The target is the (+)RNA virus helicase C-terminal domain of movement and silencing protein TGBp1 from Potato virus X.

Target sequence: NSQEEGHLEITGIFKGPLLGKVIAIDSEAETTLSRHGVEFVKPCQVTGLEFPVVTIVSAAPIEEIGQSTLFYNAITRSKGLTYVRAGA

Starting minibinder: SAKEAFRKILKEALKKFDATPEELVKLGNGNYIFKNNGSRLVVKVDDKPLLDIDLNKFEDVYKKLGLTKEEAFKIAIEALTDLIREAKQQ

Predicted complex (target, then binder):
């Protein structure tokens, strides 16, 4: 279950499996998820939909994400648990 | 404003957890778990719970300030990111 820290640094956003509906909130996150073959949606693609579990992915650090309209739009897609994968 | 007043209240509540500035800075690529069943913010890094705010315990406070539960939850996230930003600037 352990992974080398260098592997995670390449993506900046991956630390284990991504659970539930994966929502990318910036273009760098989209590029990284695509490179790893991970299915994702953008917030605009799921407007008005809700899911029991959501994982929000961003290349930006959490303190920048917390001021993003796209982040809050993505949070409202979750009925239960929200996971956030942020950059450094 | 009502939002700033509540933000300060939540920052003080978050400071009562013993998360050190070093632990807050190490939240970089960490996983954050937000329980979004309407009321509770839990932050975990590597399965260690660092912070846990139950907004139901603040319902009387934010309602008196004229805030909705959704607004209170957004402010809780803003209060958390304030603390992370401050820790990174040290």
């Amino acid at each position: 279950n352990s992974q080398e820290e260098g592997h995670l640094e390449i993506t900046g956003i991956f630390k284990g499996p991504l659970l539930g509906k994966v929502i990318a909130i910036d273009s760098e996150a989209e590029t990284t998820l695509s490179r790893h073959g991970v299915e994702f949606v953008k917030p605009c693609q799921v407007t008005g939909l809700e899911f029991p579990v959501v994982t929000i992915v961003s290349a930006a650090p959490i303190e920048e994400i917390g001021q993003s309209t796209l982040f809050y739009n993505a949070i409202t897609r979750s009925k239960g648990l929200t996971y956030v994968r942020a950059g450094a | 404003s009502a939002k700033e007043a509540f933000r300060k209240i939540l920052k003080e509540a978050l400071k009562k957890f013993d998360a050190t500035p070093e632990e807050l800075v190490k939240l970089g690529n960490g996983n954050y778990i937000f329980k979004n069943n309407g009321s509770r913010l839990v932050v975990k890094v590597d399965d260690k719970p660092l912070l846990d705010i139950d907004l139901n315990k603040f319902e009387d406070v934010y309602k008196k300030l004229g805030l909705t539960k959704e607004e209170a939850f957004k402010i809780a996230i803003e209060a958390l990111t304030d603390l992370i930003r401050e820790a990174k600037q040290q």

All structures and binding effects described here are computational predictions, not measurements.

The first binder mutant carries p.Asn36Arg in strand 1. The starting design has no reliable placement on the target, so Asn36 has no assignable contacts. The mutant's affinity is estimated to be close to that of the parent sequence, which is retained. It also lacks a reliable placement.

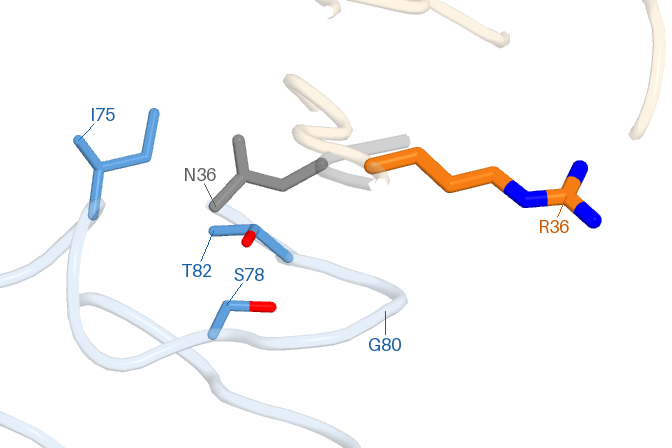
Binder p.Asn36Arg near target Ile75, Ser78, Gly80 and Thr82, with the old side chain gray, the new one orange and target residues blue. Each close-up shows one of several predicted models, with close polar atoms joined by dashes; the discussion ignores those that don't recur across predictions.

Substitution p.Ile77Trp changes a helix 4 residue, likewise without defined contacts. Its predicted effect on binding is an improvement, and this mutant becomes the parent sequence. The binder now docks, with Trp77 against target Ile62, Ile65 and Phe71. The broad indole ring probably anchors it on this hydrophobic patch.

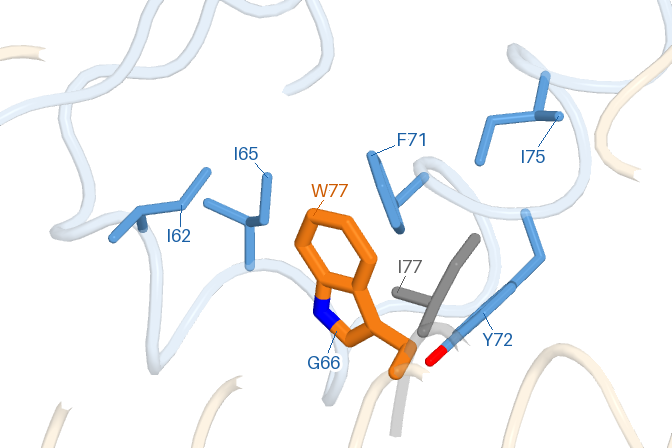
Binder p.Ile77Trp with target Ile62, Ile65, Gly66, Phe71, Tyr72 and Ile75.

The next mutant combines p.Phe34Tyr, p.Asp46Asn and p.Arg85Asn. Phe34, in strand 1, pairs its backbone with target Thr82 and touches target Thr82 and Val84. Loop residue Asp46 has no stable contact, while Arg85 in helix 4 hydrogen-bonds to the target Glu63 backbone. The mutant should bind less tightly than the parent sequence. Its placement becomes uncertain, and no single substitution can be blamed.

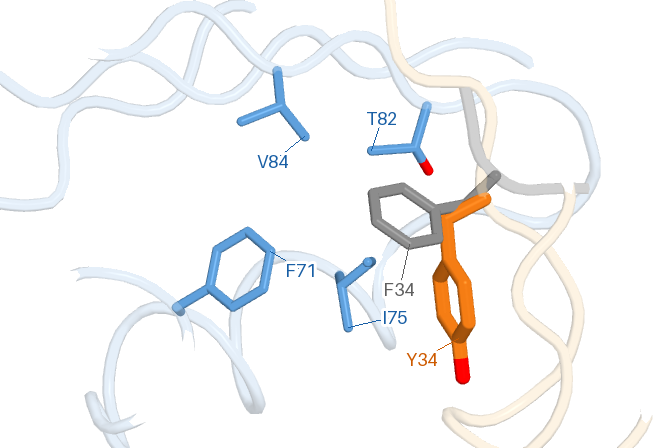
Binder p.Phe34Tyr with target Phe71, Ile75, Thr82 and Val84.

Substitutions p.Lys16Glu, p.Tyr32Phe and p.Asn36Arg come together. Lys16, in helix 1, makes no lasting contact. In strand 1, Tyr32 touches target Ile62 and Val84, and the backbones of Tyr32 and Asn36 pair with target Val84 and Gly80, respectively. Predicted affinity improves greatly, and all three enter the parent sequence.

The binder shifts but keeps both pairings. Phe32 still touches target Val84, Arg36 rests on target Gly80, and Glu16 remains uninvolved. Gly30 gains a backbone bond to target Ala86, Ile33 meets target Leu81, and Glu70 hydrogen-bonds to target Thr69, although some helix 4 contacts lapse. Longer strand pairing may explain the gain.

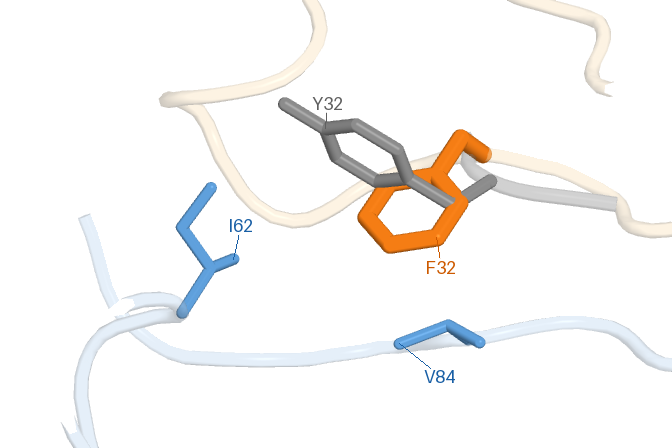
Binder p.Tyr32Phe with target Ile62 and Val84.

Another mutant carries p.Asn29Lys, p.Phe73Leu and p.Trp77Ile. Asn29, in helix 2, grazes target Ala86 to Ala88. In helix 4, Phe73 lies against target Phe71, Tyr72 and Ile75, while Trp77 covers target Gly66 and Phe71 and hydrogen-bonds to the target Ile62 backbone. Affinity is estimated to be far below the parent's. No dependable complex emerges, plausibly because two large aromatics shrink at once.

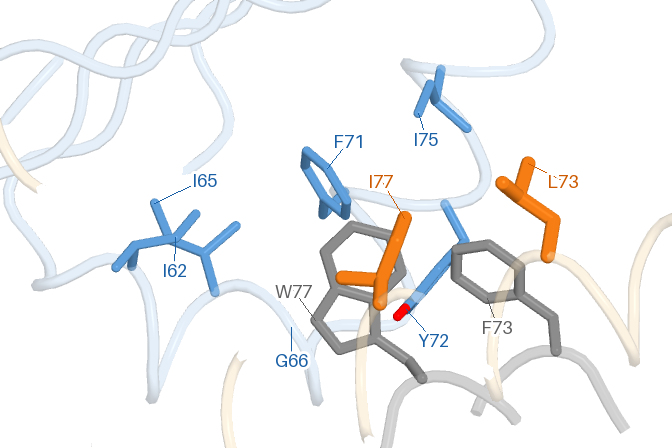
Binder p.Trp77Ile and p.Phe73Leu with target Ile62, Ile65, Gly66, Phe71, Tyr72 and Ile75.

Substitution p.Val43Pro alters a strand 2 residue with no persistent target contact. The computed effect on binding is a large reduction. Pro43 makes no contact either, yet the bonds to target Ala86 and Thr69 disappear. Proline lacks an amide hydrogen and may distort the sheet supporting the interface.

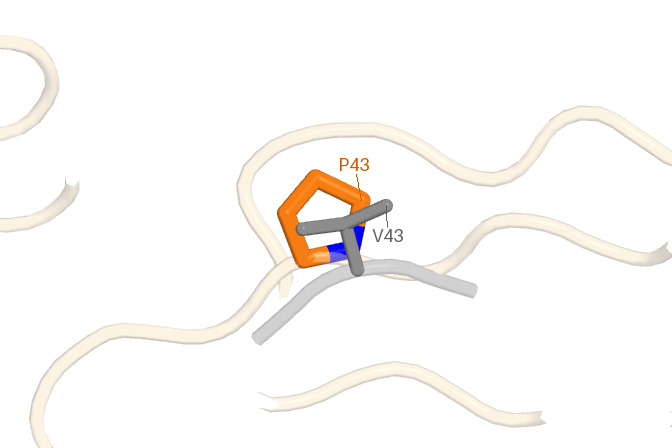
The binder around p.Val43Pro, with no target residue close enough to draw.

With p.Phe32Val, p.Phe34Leu and p.Trp77Tyr, three aromatics change. Phe32 touches target Val84, Phe34 touches target Ile75, Thr82 and Val84, and Trp77 contacts target Ile62, Gly66 and Phe71. The mutant is expected to bind far less tightly than the parent sequence. It cannot be placed reliably, perhaps because smaller side chains leave the hydrophobic surface underfilled.

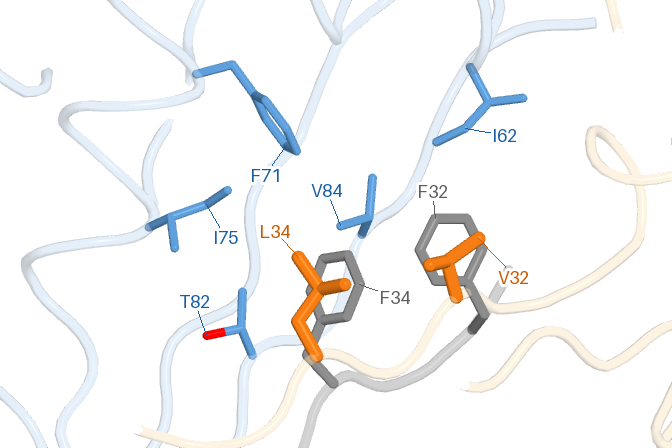
Binder p.Phe34Leu and p.Phe32Val with target Ile62, Phe71, Ile75, Thr82 and Val84.

Substitution p.Ala19Val enlarges a loop residue that has no regular contact with the target. Modelled affinity declines sharply. Val19 also stays off the interface, and the contacts do not explain the loss.

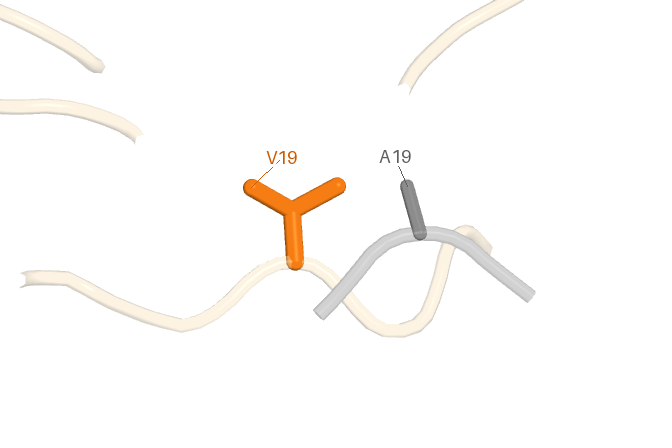
The binder around p.Ala19Val, with no target residue nearby.

In p.Lys74Leu, the helix 4 lysine being replaced leans on target Gln67, bonds to it through its own backbone, and hydrogen-bonds to target Thr69. Estimated affinity is much lower than the parent's. The binder shifts, Leu74 meets target Tyr72, and Glu70 also loses its bond to target Thr69. This polar edge seems to suit a long hydrogen-bonding side chain.

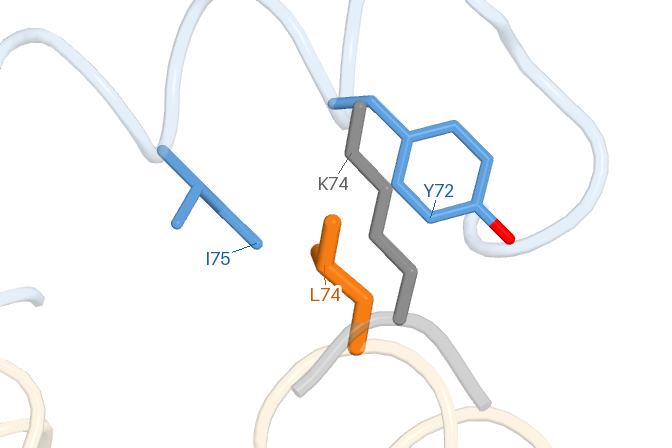
Binder p.Lys74Leu with target Tyr72 and Ile75, the parent overlaid on the mutant's pose.

On its own, p.Trp77Ile replaces the ring that spans target Gly66 and Phe71 and bonds to the target Ile62 backbone. The predicted effect is a large reduction in binding. Docking becomes uncertain, suggesting that isoleucine cannot stand in for the indole's flat surface and hydrogen-bond donor.

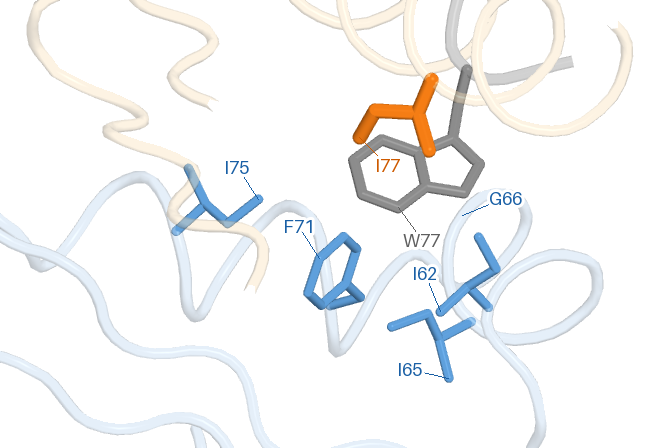
Binder p.Trp77Ile, overlaid on the parent's pose, with target Ile62, Ile65, Gly66, Phe71 and Ile75.

The next mutant joins p.Phe32Ile, p.Lys74Thr and p.Thr81Phe. Phe32 contacts target Val84, Lys74 contacts target Gln67 and Thr69, and Thr81 in helix 4 touches target Ile62 and Glu63. It is predicted to bind much less tightly than the parent sequence. Ile32 and Thr74 make only glancing contacts, while Phe81 reaches target Gly66 and Phe71. Phe34 now pairs with target Val84 instead of Thr82, so the strand has slipped register, a likely cost.

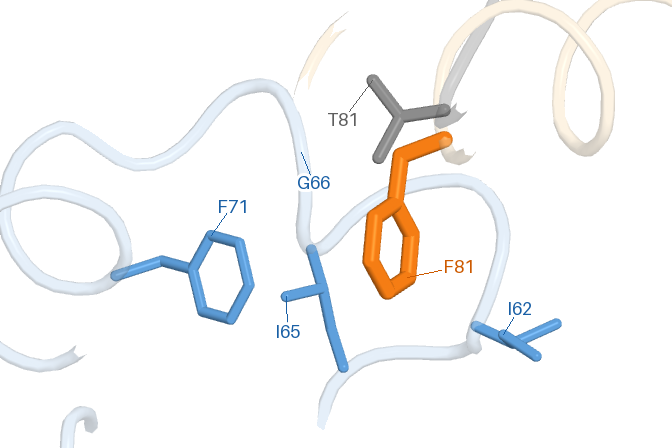
Binder p.Thr81Phe with target Ile62, Ile65, Gly66 and Phe71, the parent overlaid on the mutant's pose.

Substitutions p.Gly28Val, p.Arg36His and p.Trp77Ser are combined. Gly28, in helix 2, brushes target Ile62, Gly87 and Ala88. Arg36 pairs with target Gly80, and Trp77 contacts target Ile62, Gly66 and Phe71. Computed affinity declines steeply. No clear binding mode remains, and losing the indole could be enough to explain that.

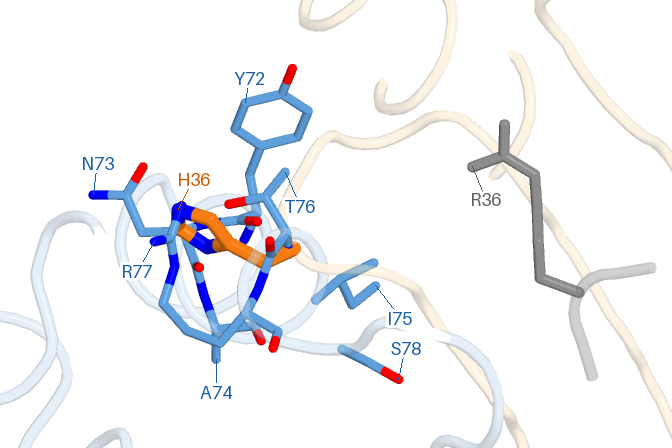
Binder p.Arg36His, overlaid on the parent's pose, with target Tyr72 through Ser78.

Another combination is p.Phe32Tyr, p.Phe34Asn and p.Lys74Leu. The two phenylalanines together cover target Ile75, Thr82 and Val84, and Lys74 meets target Gln67 and Thr69. Affinity is estimated to be far lower than the parent's. The placement is unreliable, possibly because polar groups replace hydrophobic ones while a polar contact turns greasy.

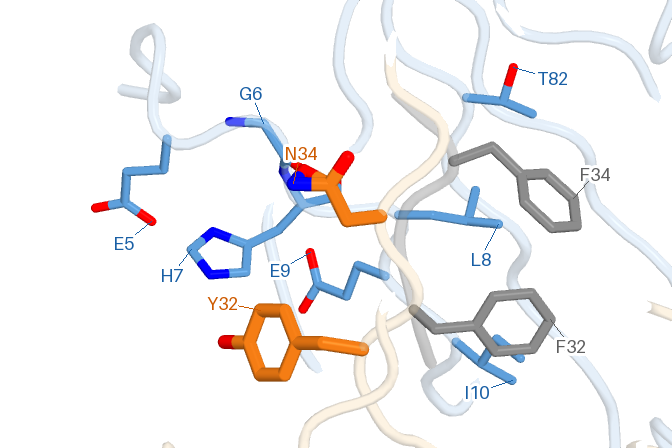
Binder p.Phe32Tyr and p.Phe34Asn with target Glu5 through Ile10 and Thr82.

Alone, p.Phe32Tyr restores a hydroxyl to the ring beside target Val84. The modelled effect on binding is a large reduction. The binder loses its defined position, which suggests that Phe32 contributed to the earlier three-substitution gain. Burying a hydroxyl here may be costly, although an earlier parent does dock with Tyr32.

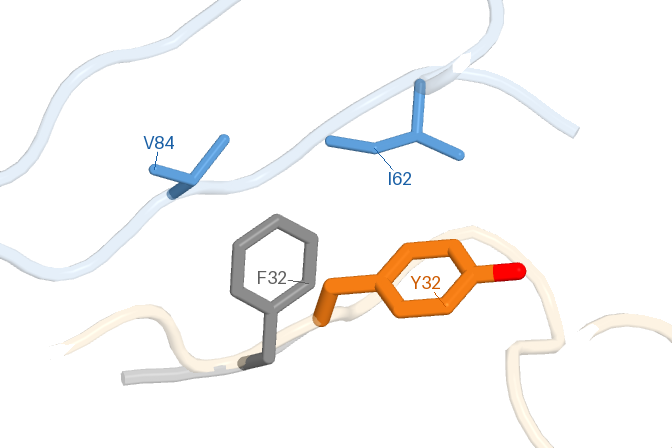
Binder p.Phe32Tyr with target Ile62 and Val84.

Substitution p.Phe34Tyr adds a hydroxyl to the ring touching target Ile75, Thr82 and Val84. The mutant is expected to bind far less tightly than the parent sequence. Tyr34 keeps the backbone bond to target Thr82 but loses its packing, and the shifted binder gives up the bond to target Ala86. This site also appears to prefer a nonpolar ring.

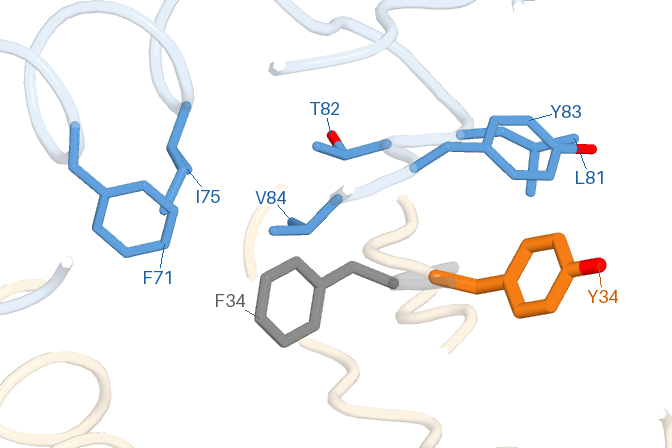
Binder p.Phe34Tyr with target Phe71, Ile75 and Leu81 through Val84.

Helix 4 receives p.Glu70Asp, p.Phe73Leu and p.Trp77Ile. Glu70 contacts target Thr69 and Tyr72, Phe73 touches target Phe71, Tyr72 and Ile75, and Trp77 contacts target Ile62, Gly66 and Phe71. Predicted affinity declines greatly. The binder moves, Asp70 and Leu73 hold no stable contacts, and Ile77 settles against target Phe71 and Tyr72. The shorter side chains probably lack the reach of the originals.

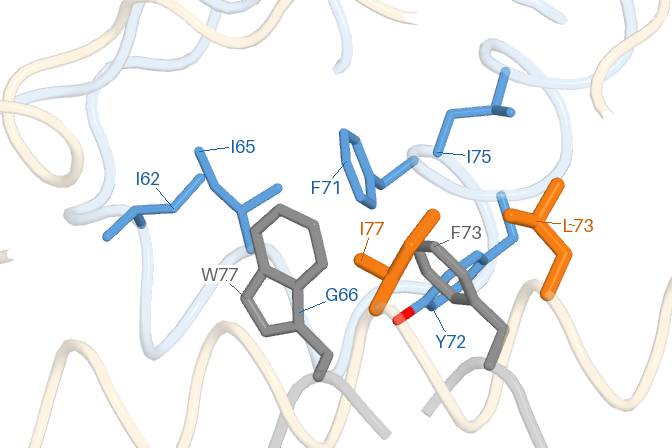
Binder p.Trp77Ile and p.Phe73Leu with target Ile62, Ile65, Gly66, Phe71, Tyr72 and Ile75.

Substitution p.Gly28Ser adds a small side chain where helix 2 skims target Ile62, Gly87 and Ala88. Affinity is estimated to be higher than that of the parent sequence, and the substitution is kept. Ser28 makes the same faint contacts. Elsewhere, Phe32 gains contact with target Ile62 as Thr81 loses it, and Lys69 reaches target Tyr72, so the benefit may be indirect.

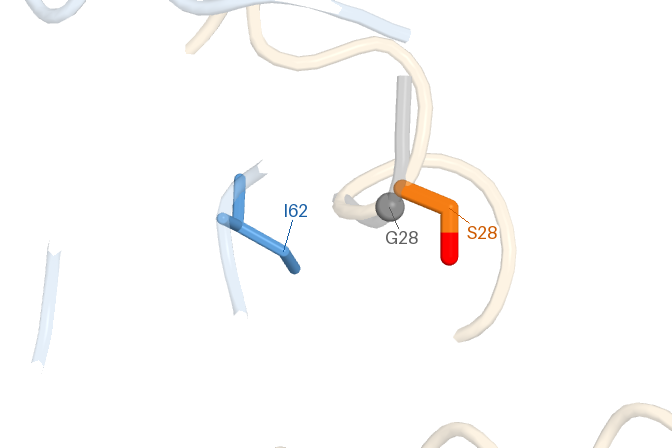
Binder p.Gly28Ser with target Ile62.

The best design overall carries p.Lys16Glu, p.Gly28Ser, p.Tyr32Phe, p.Asn36Arg and p.Ile77Trp. It has a confidently modelled interface and is predicted to bind far better than the start.

Final sequence: SAKEAFRKILKEALKEFDATPEELVKLSNGNFIFKRNGSRLVVKVDDKPLLDIDLNKFEDVYKKLGLTKEEAFKIAWEALTDLIREAKQQ

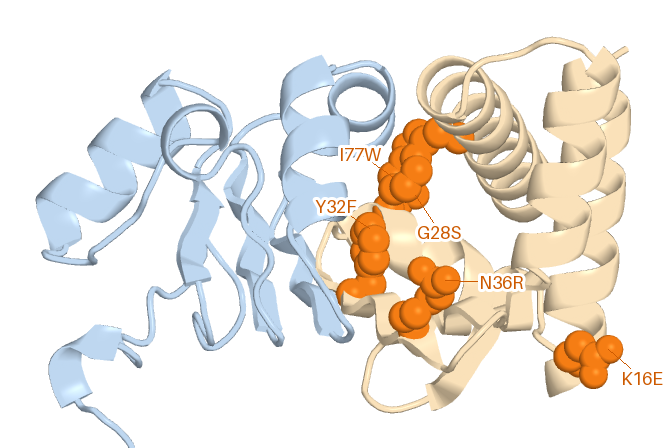
The final complex, with the target pale blue, the binder pale orange and side chains that differ from the start as orange spheres.

The predictions favor a binder that offers this target a strand and a helix. The backbones of binder residues 30, 32, 34 and 36 pair with target Ala86, Val84, Thr82 and Gly80, respectively, and phenylalanines at 32 and 34 cover the surface around target Val84. On the helix, the models favor Trp77 against target Ile62, Ile65, Gly66 and Phe71, and Lys74 at target Gln67 and Thr69. Aromatic Phe73 and polar Glu70 add contacts, though neither is tested alone, and serine is preferred to glycine at binder position 28. The predictions argue against tyrosine at binder positions 32 or 34, a smaller residue at 77 and leucine at 74, and, away from the interface, against proline at 43 and valine at 19.